# Reading a nanobody interface on Q9YBD5

An aspartate in a helix near the target's C terminus marked the site studied here, a surface that also offered prolines, arginines and other acidic side chains. The target was the aspartate carbamoyltransferase regulatory chain with UniProt accession Q9YBD5, and the binder was a 119-residue nanobody. Every structure and outcome below was computed, and none was measured in an experiment.

Target sequence: MEGEGLLVRKIRSGVVIDHIPPGRAFTMLKALGLLPPRGYRWRIAVVINAESSKLGRKDILKIEGYKPRQRDLEVLGIIAPGATFNVIEDYKVVEKVKLKLPEESQGVLRCPNPTCITRKEREKAVSKMVLVSQDPPAYRCVYCGTTVMGDEIHDLISP

Starting nanobody: EVQLVESGGGVVQPGGSLRLSCAASGFWFSENAMSWVRQAPGKGPEWVSSIFGNSGRTLYADSVKGRFTISRDNSKNTLYLQMNSLRPEDTALYYCAKDFHSWEKHDWSSQGTLVTVSS

The two are predicted to dock like this:
């Protein structure tokens, strides 16, 4: 049964992100700082457009040896809410998390409004964006009221 | 290494038009928002326009809205600024920038392209 075989070898330790909507695996790598040249330090497997019983089609991302920061889970939740984040130790899933749109983003999502107080270095104000819609995803800046939605939110993730 | 090279500046009469180009390399161009920033003689940097990477949505400073059009060609890794109905106050050194926040930092690795609007 082809659906019972692995497309990519199991990893001993690290992270497997499953049920990624098709086309978003590279967005995740970029947002985590894992694309070349920096990404060449990591053993990464990317499966594009695999069959999925839940989604029809999906991407899969495997990152050997990767230990996620709390910020990384927020970033991934913004990019692919509903995807499954698996922590792997000794070839076994030791933690499984369903990624979600964060209700608030502080210091992670930037406001695109160039006149916003959070865009002025002298003010030292940290961005705070609040979720105002799940579908389509939408965030609103608490300082200036600017709203962003859909895939444009991905452009606002702080490096 | 991020590299940005601006071109297309020149001397033009009021009411004229110019098209600026920015050749980009060293990063995932199609996945990043891009901006135009200008600096007039004796003034600090002024944000002009931005374009989102994923949506292609455009944003403009009030001073250029309706006259300038930002665009991009992801197959050529090139950002554009079409400037119409130019005014003397548009005279400035124009830079392209990666992202929304880099216009205040010294992320400009280039010399920009000079636009002079005078009779």
């Amino acid at each position: 049964m082809e659906g019972e075989g692995l497309l990519v070898r199991k990893i001993r330790s690290g992270v497997v992100i499953d049920h990624i909507p098709p086309g978003r695996a590279f967005t995740m790598l970029k947002a985590l700082g894992l694309l070349p040249p920096r990404g060449y330090r990591w053993r990464i497997a990317v499966v594009i457009n695999a069959e999925s019983s839940k989604l029809g089609r999906k991407d899969i991302l495997k990152i050997e040896g990767y230990k996620p920061r709390q910020r990384d889970l927020e970033v991934l939740g913004i990019i692919a809410p509903g995807a499954t984040f698996n922590v792997i130790e000794d070839y076994k899933v030791v933690e499984k998390v369903k990624l979600k749109l964060p209700e608030e983003s502080q210091g992670v999502l930037r406001c695109p409004n160039p006149t916003c107080i959070t865009r002025k270095e002298r003010e030292k104000a940290v961005s705070k964006m609040v979720l105002v819609s799940q579908d389509p995803p939408a965030y609103r800046c608490v300082y200036c009221g600017t709203t962003v939605m859909g895939d444009e939110i991905h452009d606002l993730i702080s490096p | 290494e991020v590299q940005l090279v601006e071109s297309g500046g020149g001397v033009v009469q009021p009411g004229g038009s110019l098209r600026l180009s920015c050749a980009a390399s060293g990063f995932w161009f199609s996945e990043n928002a891009m901006s135009w920033v200008r600096q007039a003689p004796g003034k600090g940097p002024e944000w002009v326009s931005s374009i989102f990477g994923n949506s292609g949505r455009t944003l403009y400073a009030d001073s250029v809205k309706g006259r300038f059009t930002i665009s991009r060609d992801n197959s050529k890794n090139t950002l554009y600024l079409q400037m119409n109905s130019l005014r003397p106050e548009d005279t400035a050194l124009y830079y392209c920038a990666k992202d929304f926040h880099s216009w205040e930092k010294h992320d400009w690795s280039s010399q920009g392209t000079l636009v002079t609007v005078s009779s």

Residues were numbered sequentially along each chain, not by an antibody scheme. Each variant was made from the best design so far, called the parent, and compared with it. The first parent, the starting nanobody, could not be placed reliably on the target.

## The binding loops

The first variant combined F52L and S55N in the nanobody's second binding loop, CDR2. Without a reliable pose, neither Phe52 nor Ser55 had assignable contacts. The pair came out behind in the prediction. Trading the aromatic ring for a branched chain and the hydroxyl for an amide left the placement unresolved, so no contact explained the loss.

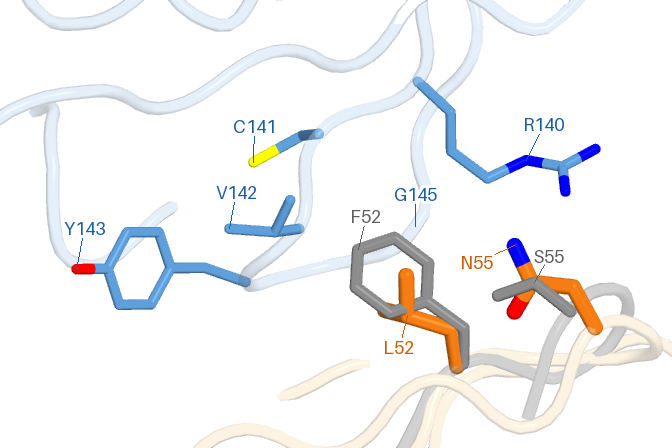
F52L and S55N near target Arg140, Val142 and Tyr143, with the old binder laid onto the new pose, old side chains in gray, new ones in orange and target residues in blue. These views use one predicted model apiece and draw its polar contacts as dashes; the text counts only contacts that most of the models share.

Next, F52H was paired with F100Y in the third loop, CDR3, giving more polar rings to two phenylalanines with no established partners. This variant was expected to be a weaker binder. It too lacked a dependable pose, and the effects of its swaps could not be separated.

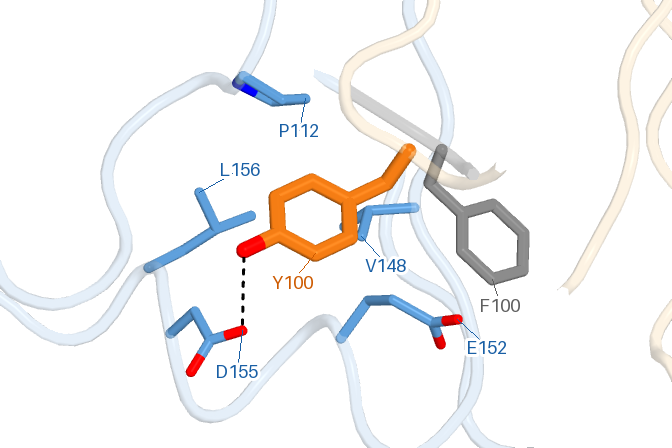
F100Y near target Pro112, Asp155 and Leu156, with the old binder laid onto the new pose.

A33H put an imidazole ring at the end of CDR1, where the binder's small Ala33 had no known contacts. The swap was computed to be unfavorable. The binding mode stayed uncertain, offering no structural reason, and the starting design remained the parent.

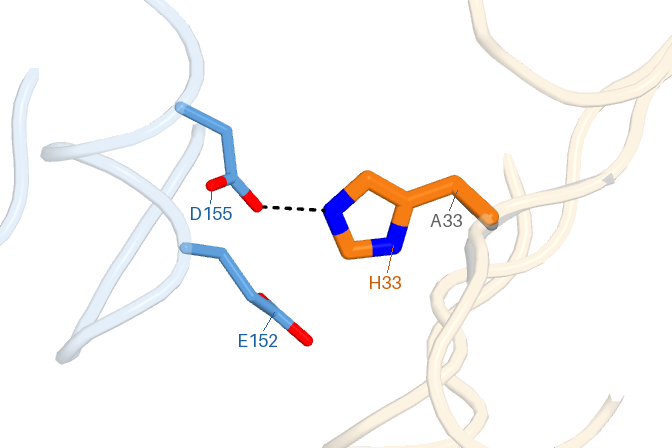
A33H near target Glu152 and Asp155, with the old binder laid onto the new pose.

F52Y and G53S added hydroxyl groups at adjacent CDR2 positions, where Phe52 and Gly53 likewise had no defined partners. The variant came out far ahead in the prediction and became the parent.

A defined complex now emerged. Binder Tyr52 lay against Glu152 and Asp155 of the target helix, while binder Ser53 hydrogen-bonded to Asp155 through both backbone and side chain. Serine holds its hydroxyl close to the main chain, so the two can engage a single carboxylate together. That arrangement plausibly anchored the loop, although this variant alone could not divide the credit between the swaps.

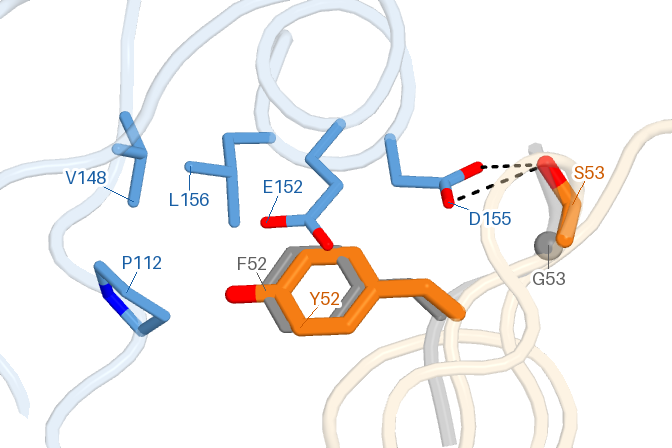
F52Y and G53S with target Pro112, Val148, Glu152, Asp155 and Leu156.

## Around target Asp155, Arg110 and Arg119

S53K and D99E changed two polar contacts at once. Binder Ser53 had been bonded to target Asp155, and binder Asp99 had formed a salt bridge with target Arg110. The result was expected to be a much weaker binder, and it no longer had a trustworthy pose. Lysine might seem a natural partner for aspartate, but its long chain probably could not reproduce serine's compact geometry. The extra length of Glu99 may also have contributed.

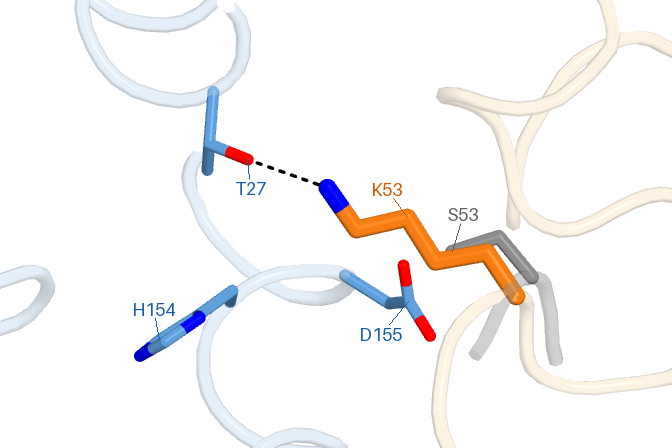
S53K with target Thr27, His154 and Asp155.

H101D introduced a negative charge into CDR3, where the backbone of His101 had hydrogen-bonded to target Arg119. The variant came out about level in the prediction, and the parent was kept. Asp101 formed salt bridges with target Arg110 and Arg119. Elsewhere, the backbone of binder Ala33 gained a bond to target Asp155, while binder Asn32 replaced Glu31 against target Lys30. The new charge pairs may have repaid little more than the cost of removing water from them.

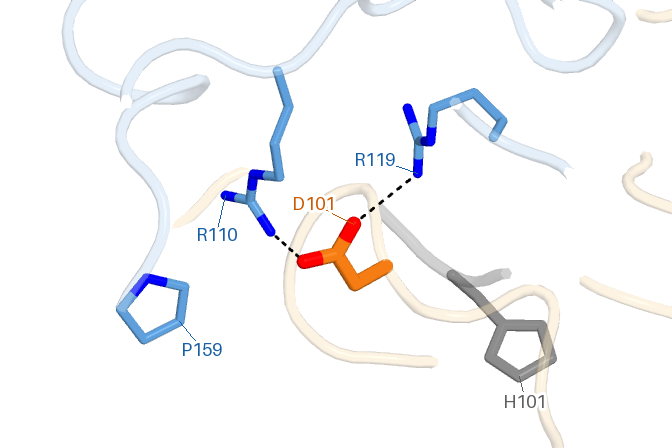
H101D with target Arg110, Arg119 and Pro159.

## Around target Lys30, Asp155 and Glu121

N32Y in CDR1 came with L59M just beyond CDR2. Asn32 had only grazed target Lys30 and Asp155, and Leu59 had made marginal contact with target Pro112. The pair was computed to be slightly favorable, and both swaps were carried forward.

Tyr32 rested against target Lys30, whose long hydrocarbon stem suits an aromatic ring, while Met59 merely brushed target Pro112 and Pro114. Binder Trp28 gained a hydrogen bond to the backbone of target Pro36, and binder Glu31 lost its packing against Lys30. The tyrosine looked the likelier source of the small gain, but it was not tested alone.

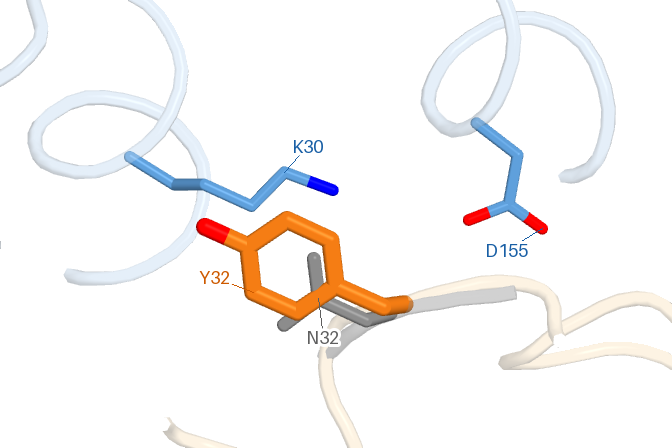
N32Y with target Lys30 and Asp155.

Y32P replaced the ring lying against target Lys30 with proline. This variant came out far behind in the prediction. Pro32 made only glancing contact with target Asp155. Binder Trp28 lost its packing against target Phe26 and its bond to Pro36, and binder Glu31 lost a hydrogen bond to target Thr27. New bonds from binder Asn54 and His101 did not compensate. Proline restricts the backbone and lacks an amide hydrogen, so it probably reshaped CDR1 as well as removing the aromatic contact.

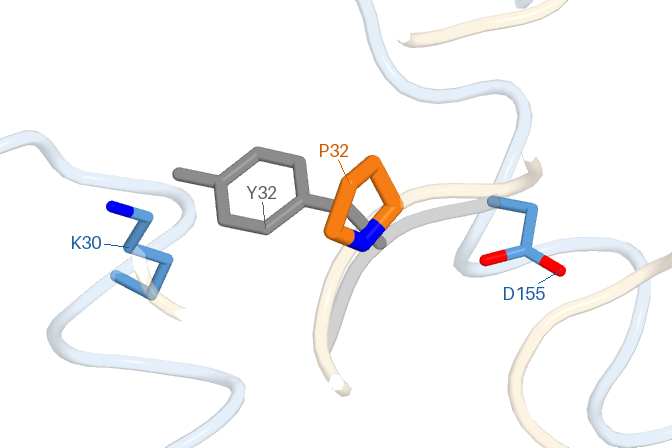
Y32P with target Lys30 and Asp155.

S53G removed the binder side chain that hydrogen-bonded to target Asp155. The swap was computed to be strongly unfavorable, and the nanobody could no longer be placed with confidence, even with Tyr52 present. This single change isolated the importance of Ser53. Glycine lacks the hydroxyl and makes a loop more flexible, and either effect could have undone the anchor.

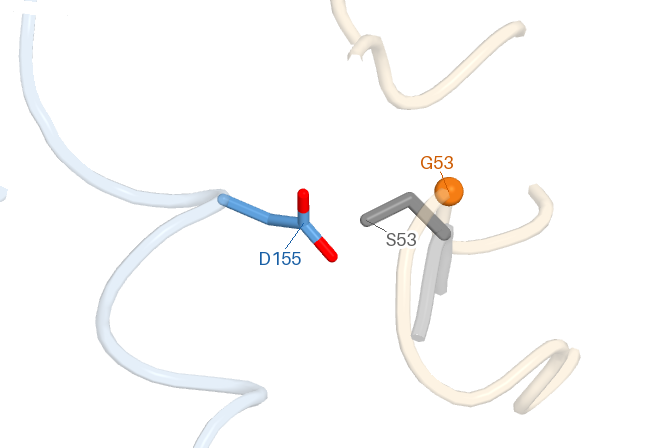
S53G with target Asp155.

K105Q neutralized a CDR3 lysine that had leaned against target Glu121. A weaker binder was expected from this swap. Gln105 scarcely reached Glu121, binder Lys98 came close to the similarly charged target Arg38, and binder Glu31 lost its bond to target Thr27. Although Lys105 had formed no salt bridge, its reach and positive charge probably suited the acidic neighbor.

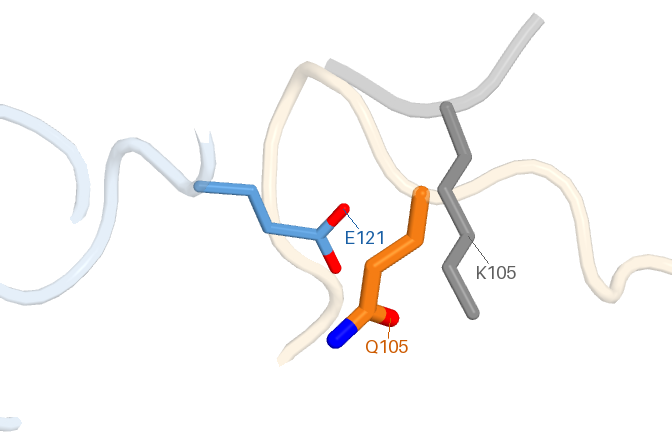
K105Q with target Glu121.

Y32N and S53A together altered the binder's ring against target Lys30 and its hydroxyl at target Asp155. The prediction put the variant far behind the parent. Asn32 hydrogen-bonded to Lys30, and Ala53 kept only the backbone bond to Asp155. Binder Asn54 gained bonds to target Asp151 and Asp155, but binder Trp28, Glu31 and Lys105 each lost an interaction.

The earlier variant that introduced Tyr32 had gained only slightly, which made the missing serine hydroxyl the likelier main cause. With both positions changed, that remained an inference.

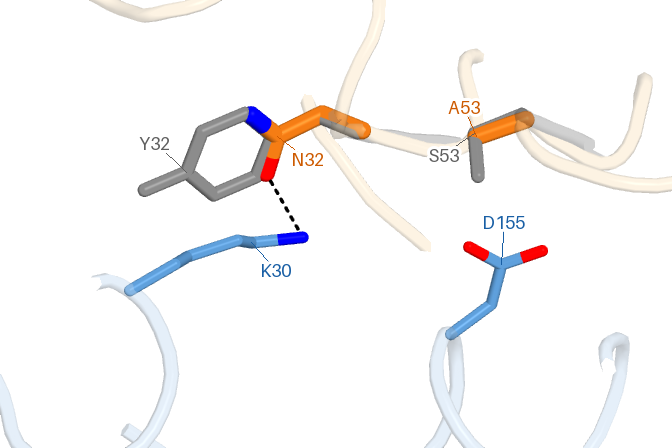
Y32N and S53A with target Lys30 and Asp155.

## The target's arginines and C-terminal segment

H101W enlarged a CDR3 ring that, in this parent, had only skimmed target Arg119. The variant was expected to be a much stronger binder and became the parent.

Trp101 settled against target Arg110, Leu156 and Ser158. Binder Met59 and Phe100 closed onto target Pro112, and binder Arg57 bonded to the backbone of target Thr147. In exchange, the salt bridge from binder Asp99 to Arg110 disappeared, as did packing by binder Asn54 and Trp103. The broad indole could probably cover both the arginine and the nonpolar leucine, a span that neither histidine nor aspartate had achieved. At this position, surface coverage appeared to matter more than complementary charge.

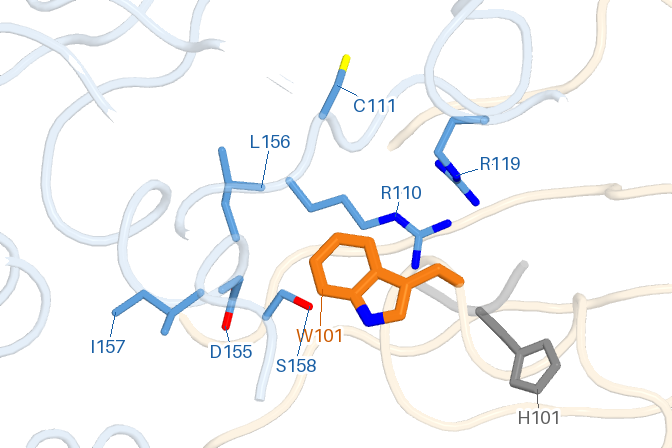
H101W with target Arg110, Arg119, Leu156, Ser158 and their neighbors.

A33I and S53N enlarged two binder residues at target Asp155, where Ala33 had supplied packing and Ser53 hydrogen bonds. The combination was computed to be highly unfavorable, and no reliable pose remained. Crowding around the aspartate was a reasonable explanation, since isoleucine adds a branch near the backbone and asparagine moves its hydrogen-bond donor farther out. Neither swap could be blamed individually.

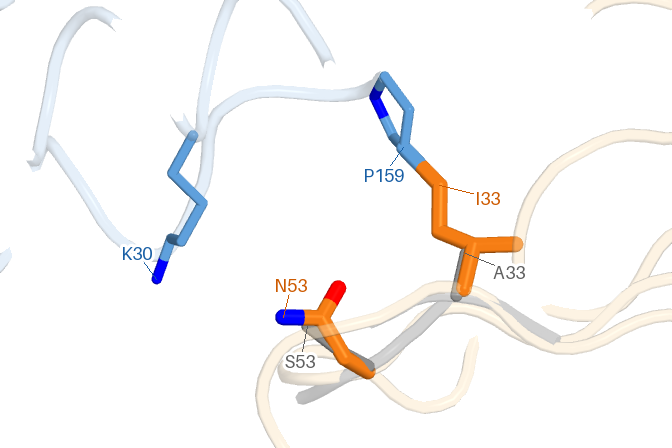
A33I and S53N with target Lys30 and Pro159, with the old binder laid onto the new pose.

E104D shortened a CDR3 glutamate that had formed salt bridges with target Arg110 and Arg119. It came out behind in the prediction. Asp104 lost those bridges and sat near the negative charge of target Glu121. Binder Trp101 gained contact with Arg119, but binder Trp28 and Arg57 lost their respective contacts with target Pro36 and Thr147. Because the charge was unchanged, the loss most likely reflected shorter reach.

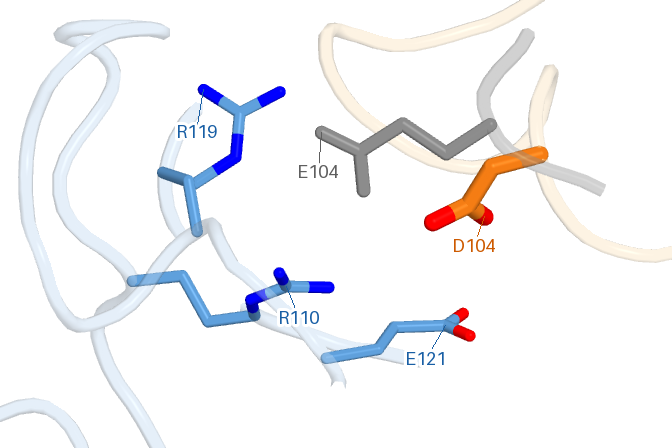
E104D with target Arg110, Arg119 and Glu121.

## The whole interface

The best design overall was the variant that introduced H101W, which also carried N32Y, F52Y, G53S and L59M. It came out far ahead of the starting nanobody in the prediction, with a confidently modelled interface.

Final nanobody: EVQLVESGGGVVQPGGSLRLSCAASGFWFSEYAMSWVRQAPGKGPEWVSSIYSNSGRTMYADSVKGRFTISRDNSKNTLYLQMNSLRPEDTALYYCAKDFWSWEKHDWSSQGTLVTVSS

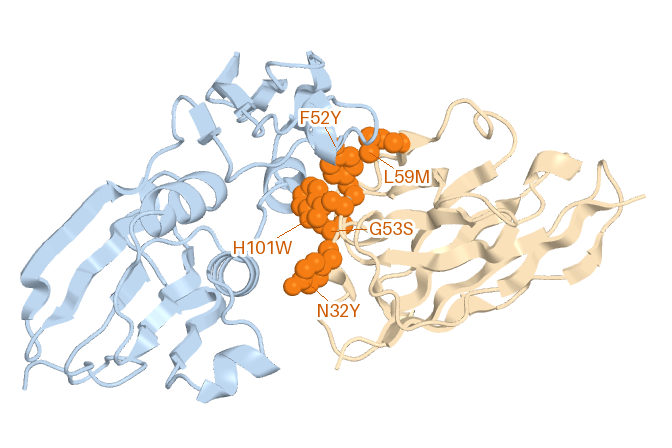
The whole final complex, with the target in pale blue, the binder in pale orange and side chains that differ from the start as orange spheres.

At target Asp155, the predictions favored a small hydroxyl-bearing residue, binder Ser53, flanked by a compact Ala33 and an aromatic Tyr52. At target Arg110 and Leu156 they favored the large aromatic surface of binder Trp101. They also preferred a long acidic side chain at binder position 104, able to reach target Arg110 and Arg119, and lysine over glutamine at binder position 105.

Other modelled contacts supported this core, though their separate contributions were not established. In CDR1, Trp28 covered target Phe26, Leu35 and Pro36, Glu31 bonded to target Thr27, and Tyr32 lay along target Lys30. Binder Ser55 and Arg57 provided polar partners for target Glu152, binder Met59 and Phe100 met target Pro112, and binder Trp47 met target Pro114.

The predictions argued against removing the hydroxyl at binder position 53, placing proline at 32 or shortening the acid at 104. On the less direct evidence of paired swaps, they also discouraged added bulk around target Asp155. Overall they favored short, closely fitted hydrogen-bond donors at the aspartate, with broad aromatic packing and a far-reaching carboxylate at the arginines.